The target is NAD(P)H-dependent oxidoreductase subunit E from Niameybacter sp.

Target sequence: MEVKVCVGSACYVKGSHEVIEELHEFIKMYHLEKQVVLKAAFCLGHCTEAVSVEIDGTVYGVPKEGVKDFFDQQIYRSVRPCK

Starting nanobody, numbered sequentially along the chain: QVQLVESGGGLVQPGGSLRLSCAASGFTSKILAMGWYRQAPGKQRELVARFSSGGATDYADSVKGRFTISGDNAKNTVYLQMNSLKPEDTAVYYCNALSVDEDDGYRLYNYWGQGTQVTVSS

The predicted pose of the binder on its target:
Amino acid sequence: MEVKVCVGSACYVKGSHEVIEELHEFIKMYHLEKQVVLKAAFCLGHCTEAVSVEIDGTVYGVPKEGVKDFFDQQIYRSVRPCK
Amino acid sequence: QVQLVESGGGLVQPGGSLRLSCAASGFTSKILAMGWYRQAPGKQRELVARFSSGGATDYADSVKGRFTISGDNAKNTVYLQMNSLKPEDTAVYYCNALSVDEDDGYRLYNYWGQGTQVTVSS
Repeated sequence: MEVKVCVGSACYVKGSHEVIEELHEFIKMYHLEKQVVLKAAFCLGHCTEAVSVEIDGTVYGVPKEGVKDFFDQQIYRSVRPCK
Repeated sequence: QVQLVESGGGLVQPGGSLRLSCAASGFTSKILAMGWYRQAPGKQRELVARFSSGGATDYADSVKGRFTISGDNAKNTVYLQMNSLKPEDTAVYYCNALSVDEDDGYRLYNYWGQGTQVTVSS
């Protein structure tokens, strides 16, 4: 599963580093390093109020304070089942 | 292969100053940002300051006006000038780097240094 996080200058000021760090910590905490990979994206657009994150062509706005909920809903539930 | 080496920690009196250095080596990927985090005993690690490859800086509210991050991503070195130190600043200070590997589909990595102790006490 690829999770692309915008690292462009507009997303940087909205907290893309915090989003990336928290996602790495959650991936490590739940032992998902073989199933989820974080990648940089430079031109996702729409970084006006939150950090842009893309999964399978869908772009989400992820605020710094909402990373846990985003991880649980869009990442963990997608890779957890059937194990 | 990848190393972050901190230096400059120590014991200082309240109101004193210290300058931390972090030198990065062994990176084959582009460094997007470097910064400092700190962790006091029994507390969660917290951001202190960050310096991006574009020159942008970011500070925790508790250190604004007292701490200054500087550096040059071309030198792979970042500095933290700590002035007007308070006992609350006592912690282990960790260097952090975020890098991107263009040869692995722009994969992101976080790296951490071993930490350097800063103690502010009379």

All structures and binding outcomes here are computed predictions, not measurements.

The first variant combines Gly105Trp and Tyr109Leu in the binder's CDR3, and its predicted binding strength is far lower than that of the starting design. Originally, Gly105 only grazes target Lys39, and Tyr109 only grazes target His24. The variant cannot be placed reliably on the target, and neither mutation can be blamed alone. The starting design remains the current lead.

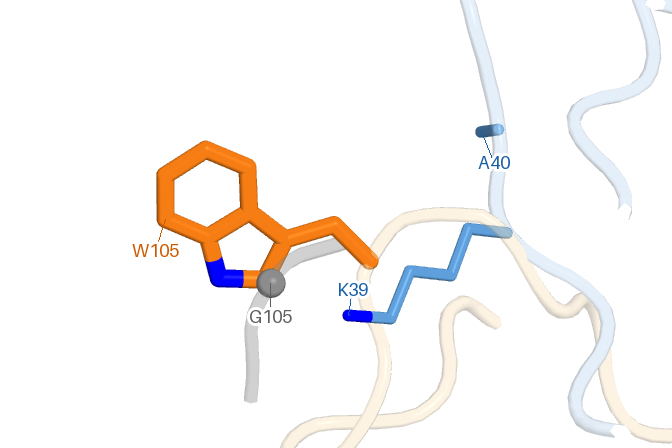
Gly105Trp overlaid on the starting pose, with the old residue in gray, the new one in orange and target Lys39 and Ala40 in blue. Here and below, any dashes link polar atoms that lie close in one sampled model; a bond that most other predictions lack is treated as absent in the text.

Ser52Pro, in CDR2, is predicted to make the nanobody bind much as before. Serine and proline both rest against target Tyr12, which suggests that this contact does not depend on the serine hydroxyl. Ser52 stays.

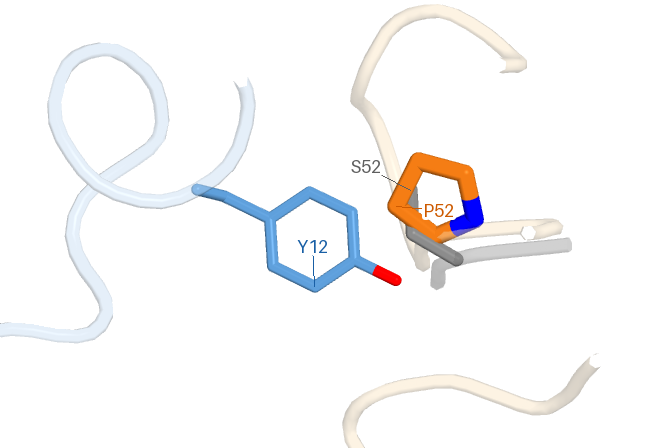
Ser52Pro beside target Tyr12.

The Tyr106Phe variant is expected to keep roughly the affinity of the current lead. Either CDR3 residue packs against target Ala40 and Phe42 and forms a hydrogen bond with Ala40, backbone to backbone. The tyrosine hydroxyl appears dispensable, but removing it offers no advantage, so the mutation is not kept.

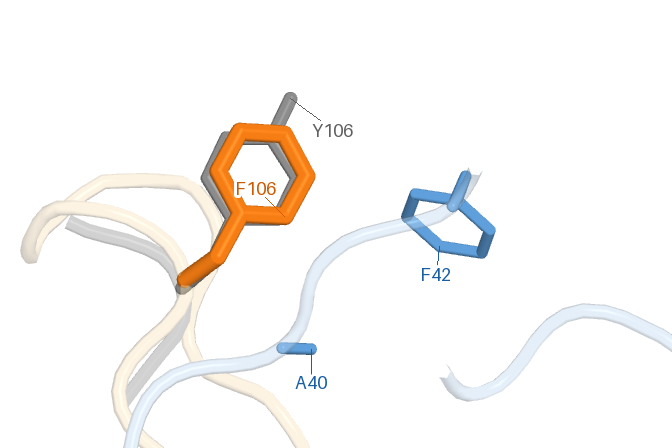
Tyr106Phe with target Ala40 and Phe42.

Arg50Phe, in CDR2, likely favors complex formation, according to the model. Arginine packs against target His17, hydrogen bonds to it and forms a salt bridge with target Glu18. Phenylalanine gives these up and lies against target Tyr12, while binder Leu47 gains contact with Glu18. Polar groups must shed water to pair, so a nonpolar contact may be worth more here. This variant becomes the current lead.

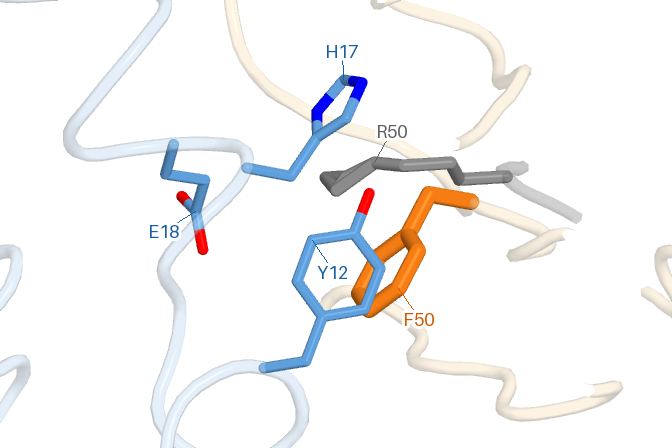
Arg50Phe among target Tyr12, His17 and Glu18.

Introduce Leu108Met in CDR3, and the result is a decline in predicted binding. Leucine sits against target Ile20, Leu38, Lys39 and Ala40, with backbone hydrogen bonds to Leu38 and His24. Methionine keeps that packing and the Leu38 bond, and even reaches target Val5. However, both this position and binder Asn110 lose their hydrogen bonds to His24, perhaps because the longer side chain shifts the loop. Leucine is retained.

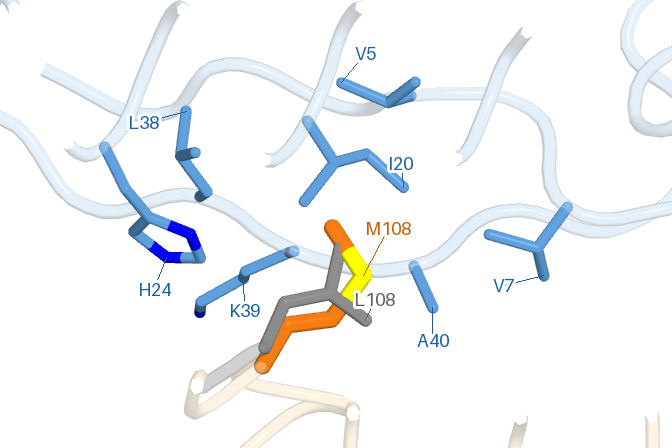
Leu108Met with target Val5, Ile20, His24 and Leu38 to Ala40.

Modelled in complex with the target, the Leu98Asn variant is a far weaker binder. In the current lead, this CDR3 leucine touches target Tyr12, His17 and Ile20. Asparagine is similar in size but polar, and no dependable binding arrangement emerges. An amide is probably a poor substitute for hydrocarbon against this patch, and the mutation is dropped.

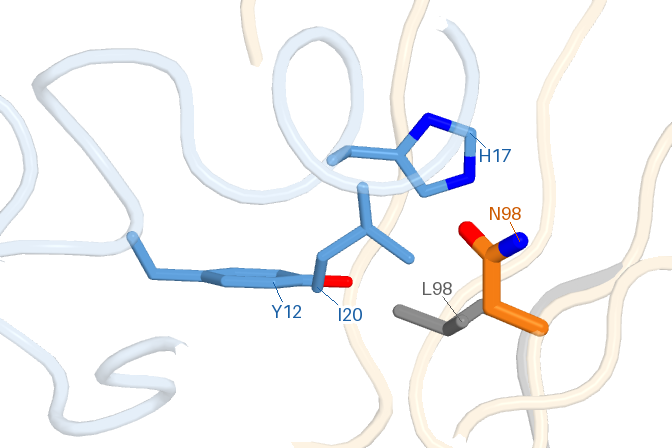
Leu98Asn overlaid on the earlier pose, near target Tyr12, His17 and Ile20.

Computed binding strength for Gly105Tyr is far lower than for the current lead. Glycine only brushes target Lys39, yet with tyrosine the model cannot settle on a complex. That faint contact does not explain the loss, though a bulky ring may be hard to accommodate in this part of CDR3. Glycine stays.

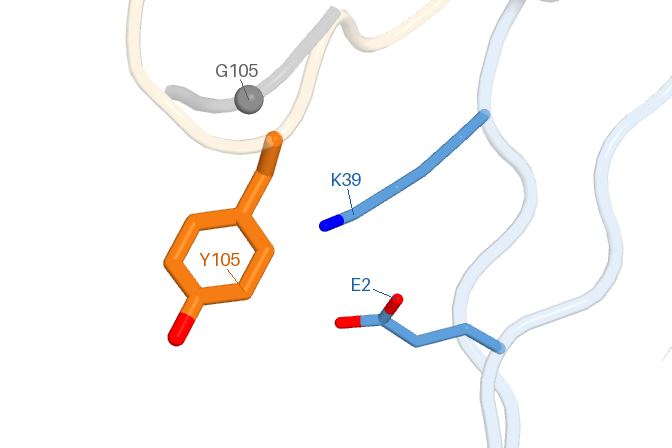
Gly105Tyr near target Glu2 and Lys39.

At the same position, Gly105Arg is predicted to make the nanobody bind less well. Arginine forms a salt bridge with target Glu2 and packs against target Lys39, which brings positive charges close together. That repulsion may outweigh the new attraction, and the variant is set aside.

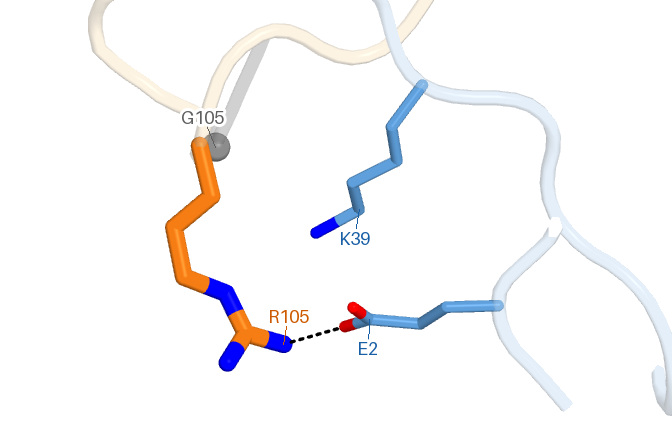
Gly105Arg with target Glu2 and Lys39.

The Leu108Gln variant is expected to lose a great deal of affinity. Leucine nestles between Ile20 on the target's helix and residues 38 to 40 on its strand, whereas glutamine yields no trustworthy placement. Together with the methionine result, this suggests that the site favors both leucine's nonpolar character and its branched shape. Leu108 remains.

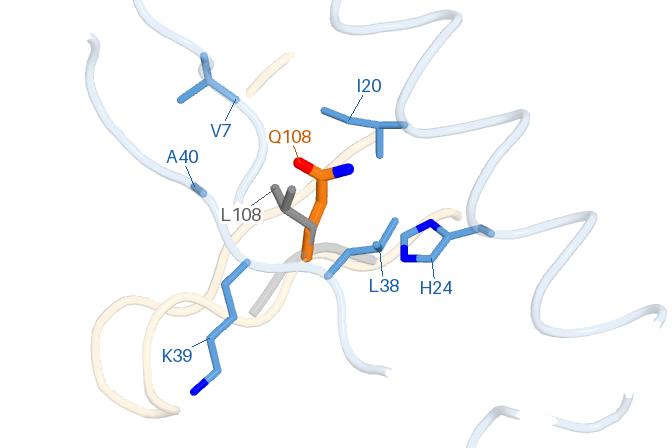
Leu108Gln overlaid on the earlier pose, with target Val7, Ile20, His24 and Leu38 to Ala40.

Leu98Ile is predicted to favor complex formation. Isoleucine keeps the contacts with target His17 and Ile20 but leaves Tyr12. Elsewhere, binder Phe50 gains packing against His17, and binder Asn110 loses its hydrogen bond to target His24. Moving the branch closer to the backbone may let the nonpolar side chains fit the helix better. The current lead now carries Arg50Phe and Leu98Ile.

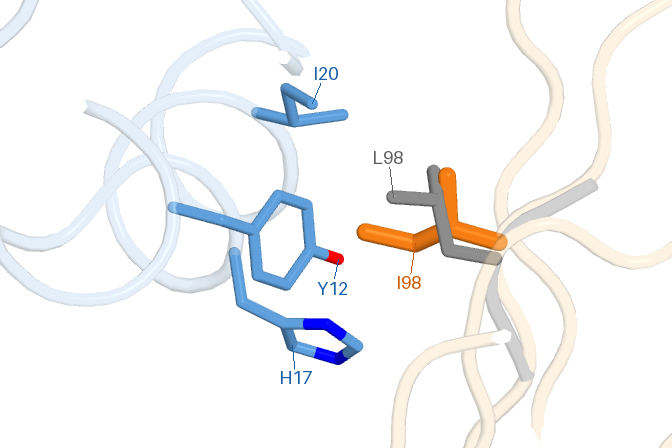
Leu98Ile beside target Tyr12, His17 and Ile20.

Introduce Phe50Tyr and Arg107Lys together, and predicted binding falls steeply. In the current lead, Phe50 lies against target Tyr12 and His17, and Arg107 in CDR3 against target Val37. Both mutations look conservative, one adding a hydroxyl and the other preserving a positive charge, yet the pair leaves the binding mode unresolved. Their effects cannot be separated, and neither is kept.

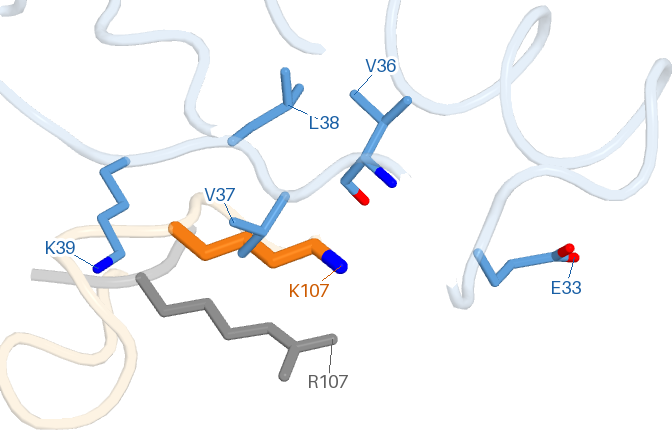
Arg107Lys overlaid on the earlier pose, near target Glu33 and Val36 to Lys39.

The Gly105Pro variant, modelled with the target, appears to be a much weaker binder. Glycine has only a glancing contact with target Lys39 to lose, but proline gives no convincing complex. Its ring restricts the backbone and removes the amide hydrogen, which may disturb the loop just where binder Tyr106 pairs with target Ala40. The current lead is unchanged.

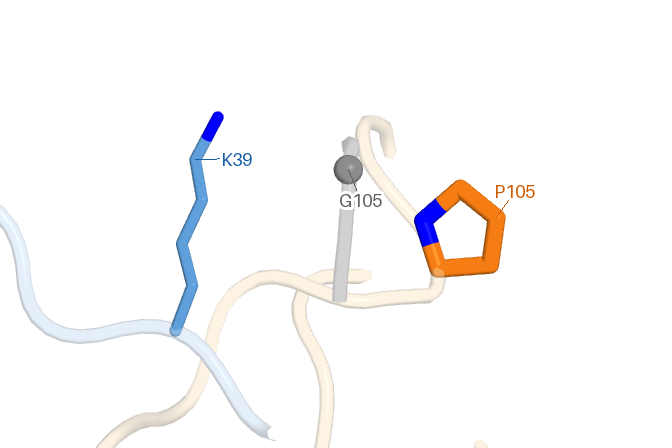
Gly105Pro overlaid on the earlier pose, beside target Lys39.

Predicted binding strength for Ile98Arg is far below that of the current lead. Isoleucine fits against target His17 and Ile20, while the arginine variant finds no reliable position. Burying a long, charged side chain here is probably costly, consistent with the earlier loss for polar asparagine. Ile98 stays.

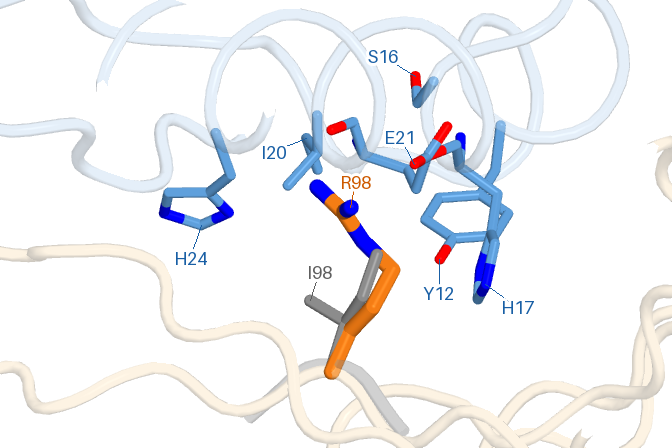
Ile98Arg overlaid on the earlier pose, with target Tyr12, Ser16, His17, Ile20, Glu21 and His24.

Tyr106Arg and Asn110Val, both in CDR3, together make the nanobody bind better in the prediction. Arg106 preserves the backbone hydrogen bond to target Ala40 and the packing against Ala40 and Phe42, so these contacts do not require a ring. Asn110 touches target Glu21 and His24, whereas valine keeps only His24. Binder Leu47 takes over from Phe50 against target His17, binder Ser52 leaves target Tyr12, and binder Leu108 loses its backbone bond to His24. A small nonpolar group may suit that histidine, but neither mutation can be credited alone. Both join the current lead.

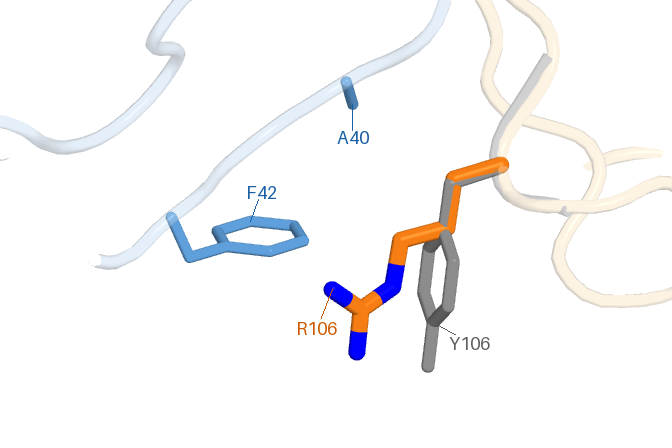
Tyr106Arg with target Ala40 and Phe42.

The variant combining Leu32Gly in CDR1 with Asp104Thr in CDR3 is expected to lose much of its affinity. Leu32 packs against target Val7, whereas glycine merely skims Tyr12. At position 104, a marginal contact with target Lys39 becomes a backbone hydrogen bond. Binder Phe50, Ser52 and Val100 also gain packing against target His17, Tyr12 and Ala40, respectively. Losing the leucine may outweigh all this, although the paired mutations leave the cause uncertain. Both are discarded.

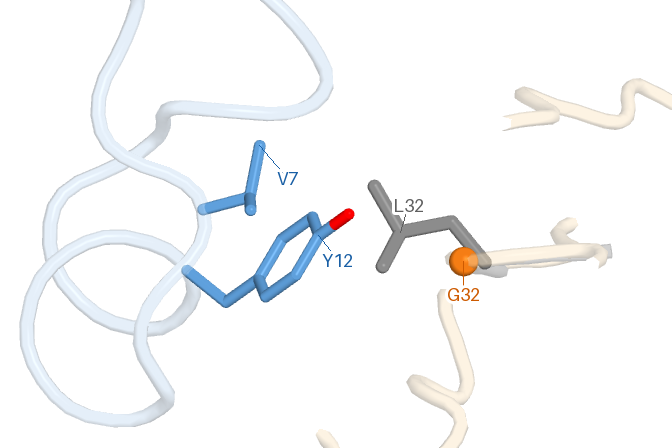
Leu32Gly near target Val7 and Tyr12.

Leu32Ile likely leaves complex formation about the same, according to the model. Isoleucine maintains the contact with target Val7, and binder Val100 gains one with target Ala40. Either branched hydrocarbon seems adequate here, and the current lead keeps leucine.

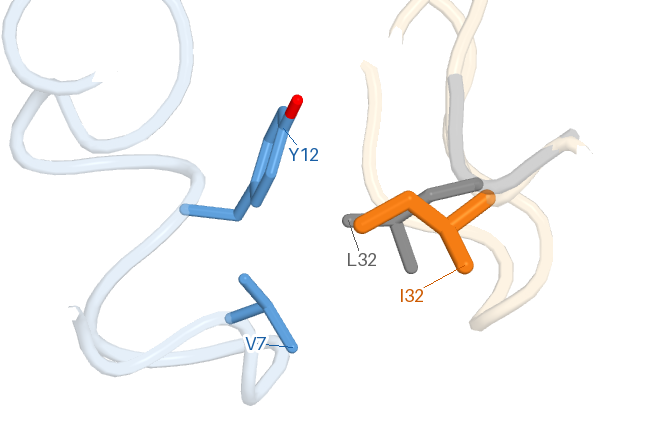
Leu32Ile near target Val7 and Tyr12.

Introduce Ser52Thr, and there is no real shift in predicted binding. Ser52 has no persistent target contact in the current lead, while threonine, with its extra methyl group, reaches target Tyr12. As with proline, the position seems to tolerate a small replacement without benefiting from it. Serine is retained.

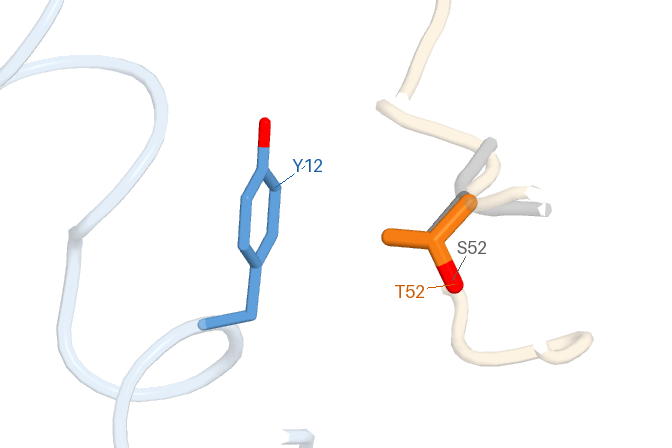
Ser52Thr beside target Tyr12.

Modelled in the complex, Gly105Lys seems no different as a binder, and it is not adopted. Like glycine, lysine scarcely meets target Lys39. Binder Leu32 and Ser52 gain contact with target Tyr12, and binder Phe50 replaces Leu47 against target His17. Neither a side chain nor a positive charge is therefore ruled out at 105. Flexible lysine may avoid the close approach to Lys39 that arginine makes, although the two are tested in different leads.

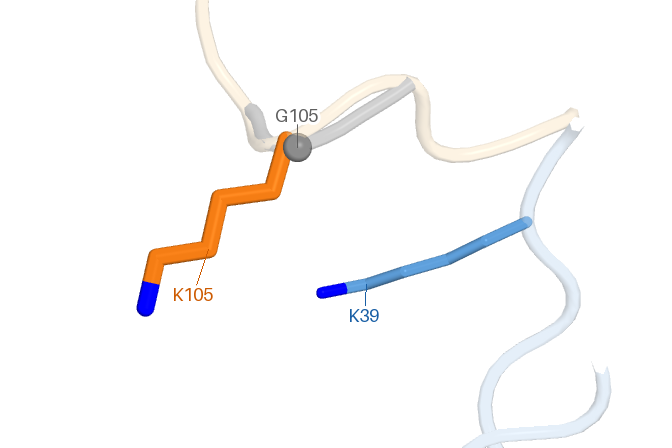
Gly105Lys beside target Lys39.

With Leu32Phe and Phe50Ile together, computed binding strength is lower than for the current lead. Phe32 keeps the contact with target Val7 and adds Tyr12 and Phe42. Ile50 keeps target Val13 but trades Tyr12 for His17. Binder Leu47 loses His17, while binder Val100 gains target Ala40. The broader reach of Phe32 may not make up for removing the ring at 50, but the contacts do not settle the cause. Neither mutation is kept.

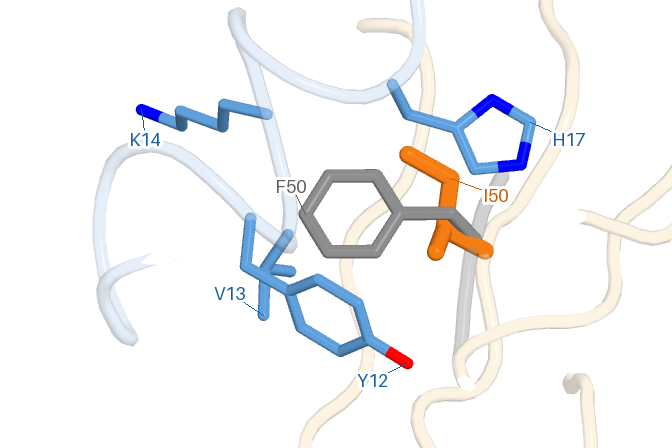
Phe50Ile among target Tyr12, Val13, Lys14 and His17.

The best design overall carries Arg50Phe, Leu98Ile, Tyr106Arg and Asn110Val. It is predicted to bind far better than the starting nanobody, with moderate confidence in the modelled interface.

Final sequence: QVQLVESGGGLVQPGGSLRLSCAASGFTSKILAMGWYRQAPGKQRELVAFFSSGGATDYADSVKGRFTISGDNAKNTVYLQMNSLKPEDTAVYYCNAISVDEDDGRRLYVYWGQGTQVTVSS

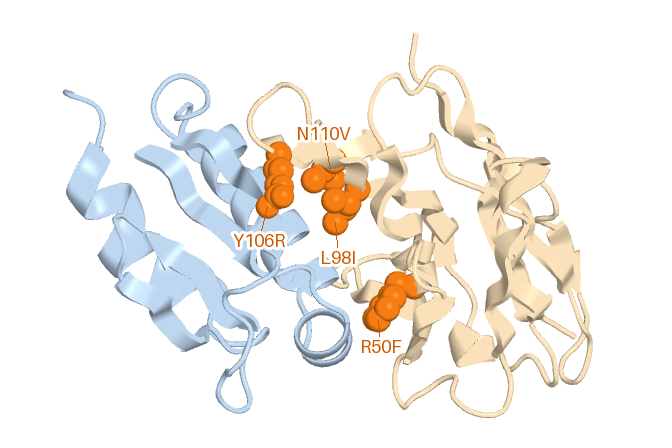
The whole final complex, with the target in pale blue, the binder in pale orange and the mutated side chains as orange spheres.

For this target, the predictions favor a binder whose CDR3 backbone pairs with the target's strand, position 106 with Ala40 and position 108 with Leu38, while nonpolar side chains cover the neighboring helical surface. Leucine is preferred at binder position 108, against target Ile20, and isoleucine at 98, against His17 and Ile20. Phenylalanine is favored at 50, against target Tyr12 and Val13, and either leucine or isoleucine serves at 32, against target Val7. Position 106 accepts an aromatic ring, but arginine there does better when paired with valine at 110, beside target His24. In the final model, framework residues Tyr37, Arg45, Leu47 and Trp112 complete the interface around target His17, Glu18 and Glu21, though no variant tests them.

The predictions disfavor polar or charged replacements at binder position 98, glutamine or methionine at 108, and tyrosine, proline or arginine at 105, where glycine or lysine is tolerated. Removing the side chain at 32 or replacing Phe50 also looks risky, though that evidence comes only from paired mutations. Added contacts and salt bridges do not by themselves improve predicted binding, which appears to depend more on nonpolar side chains that fit the surface closely.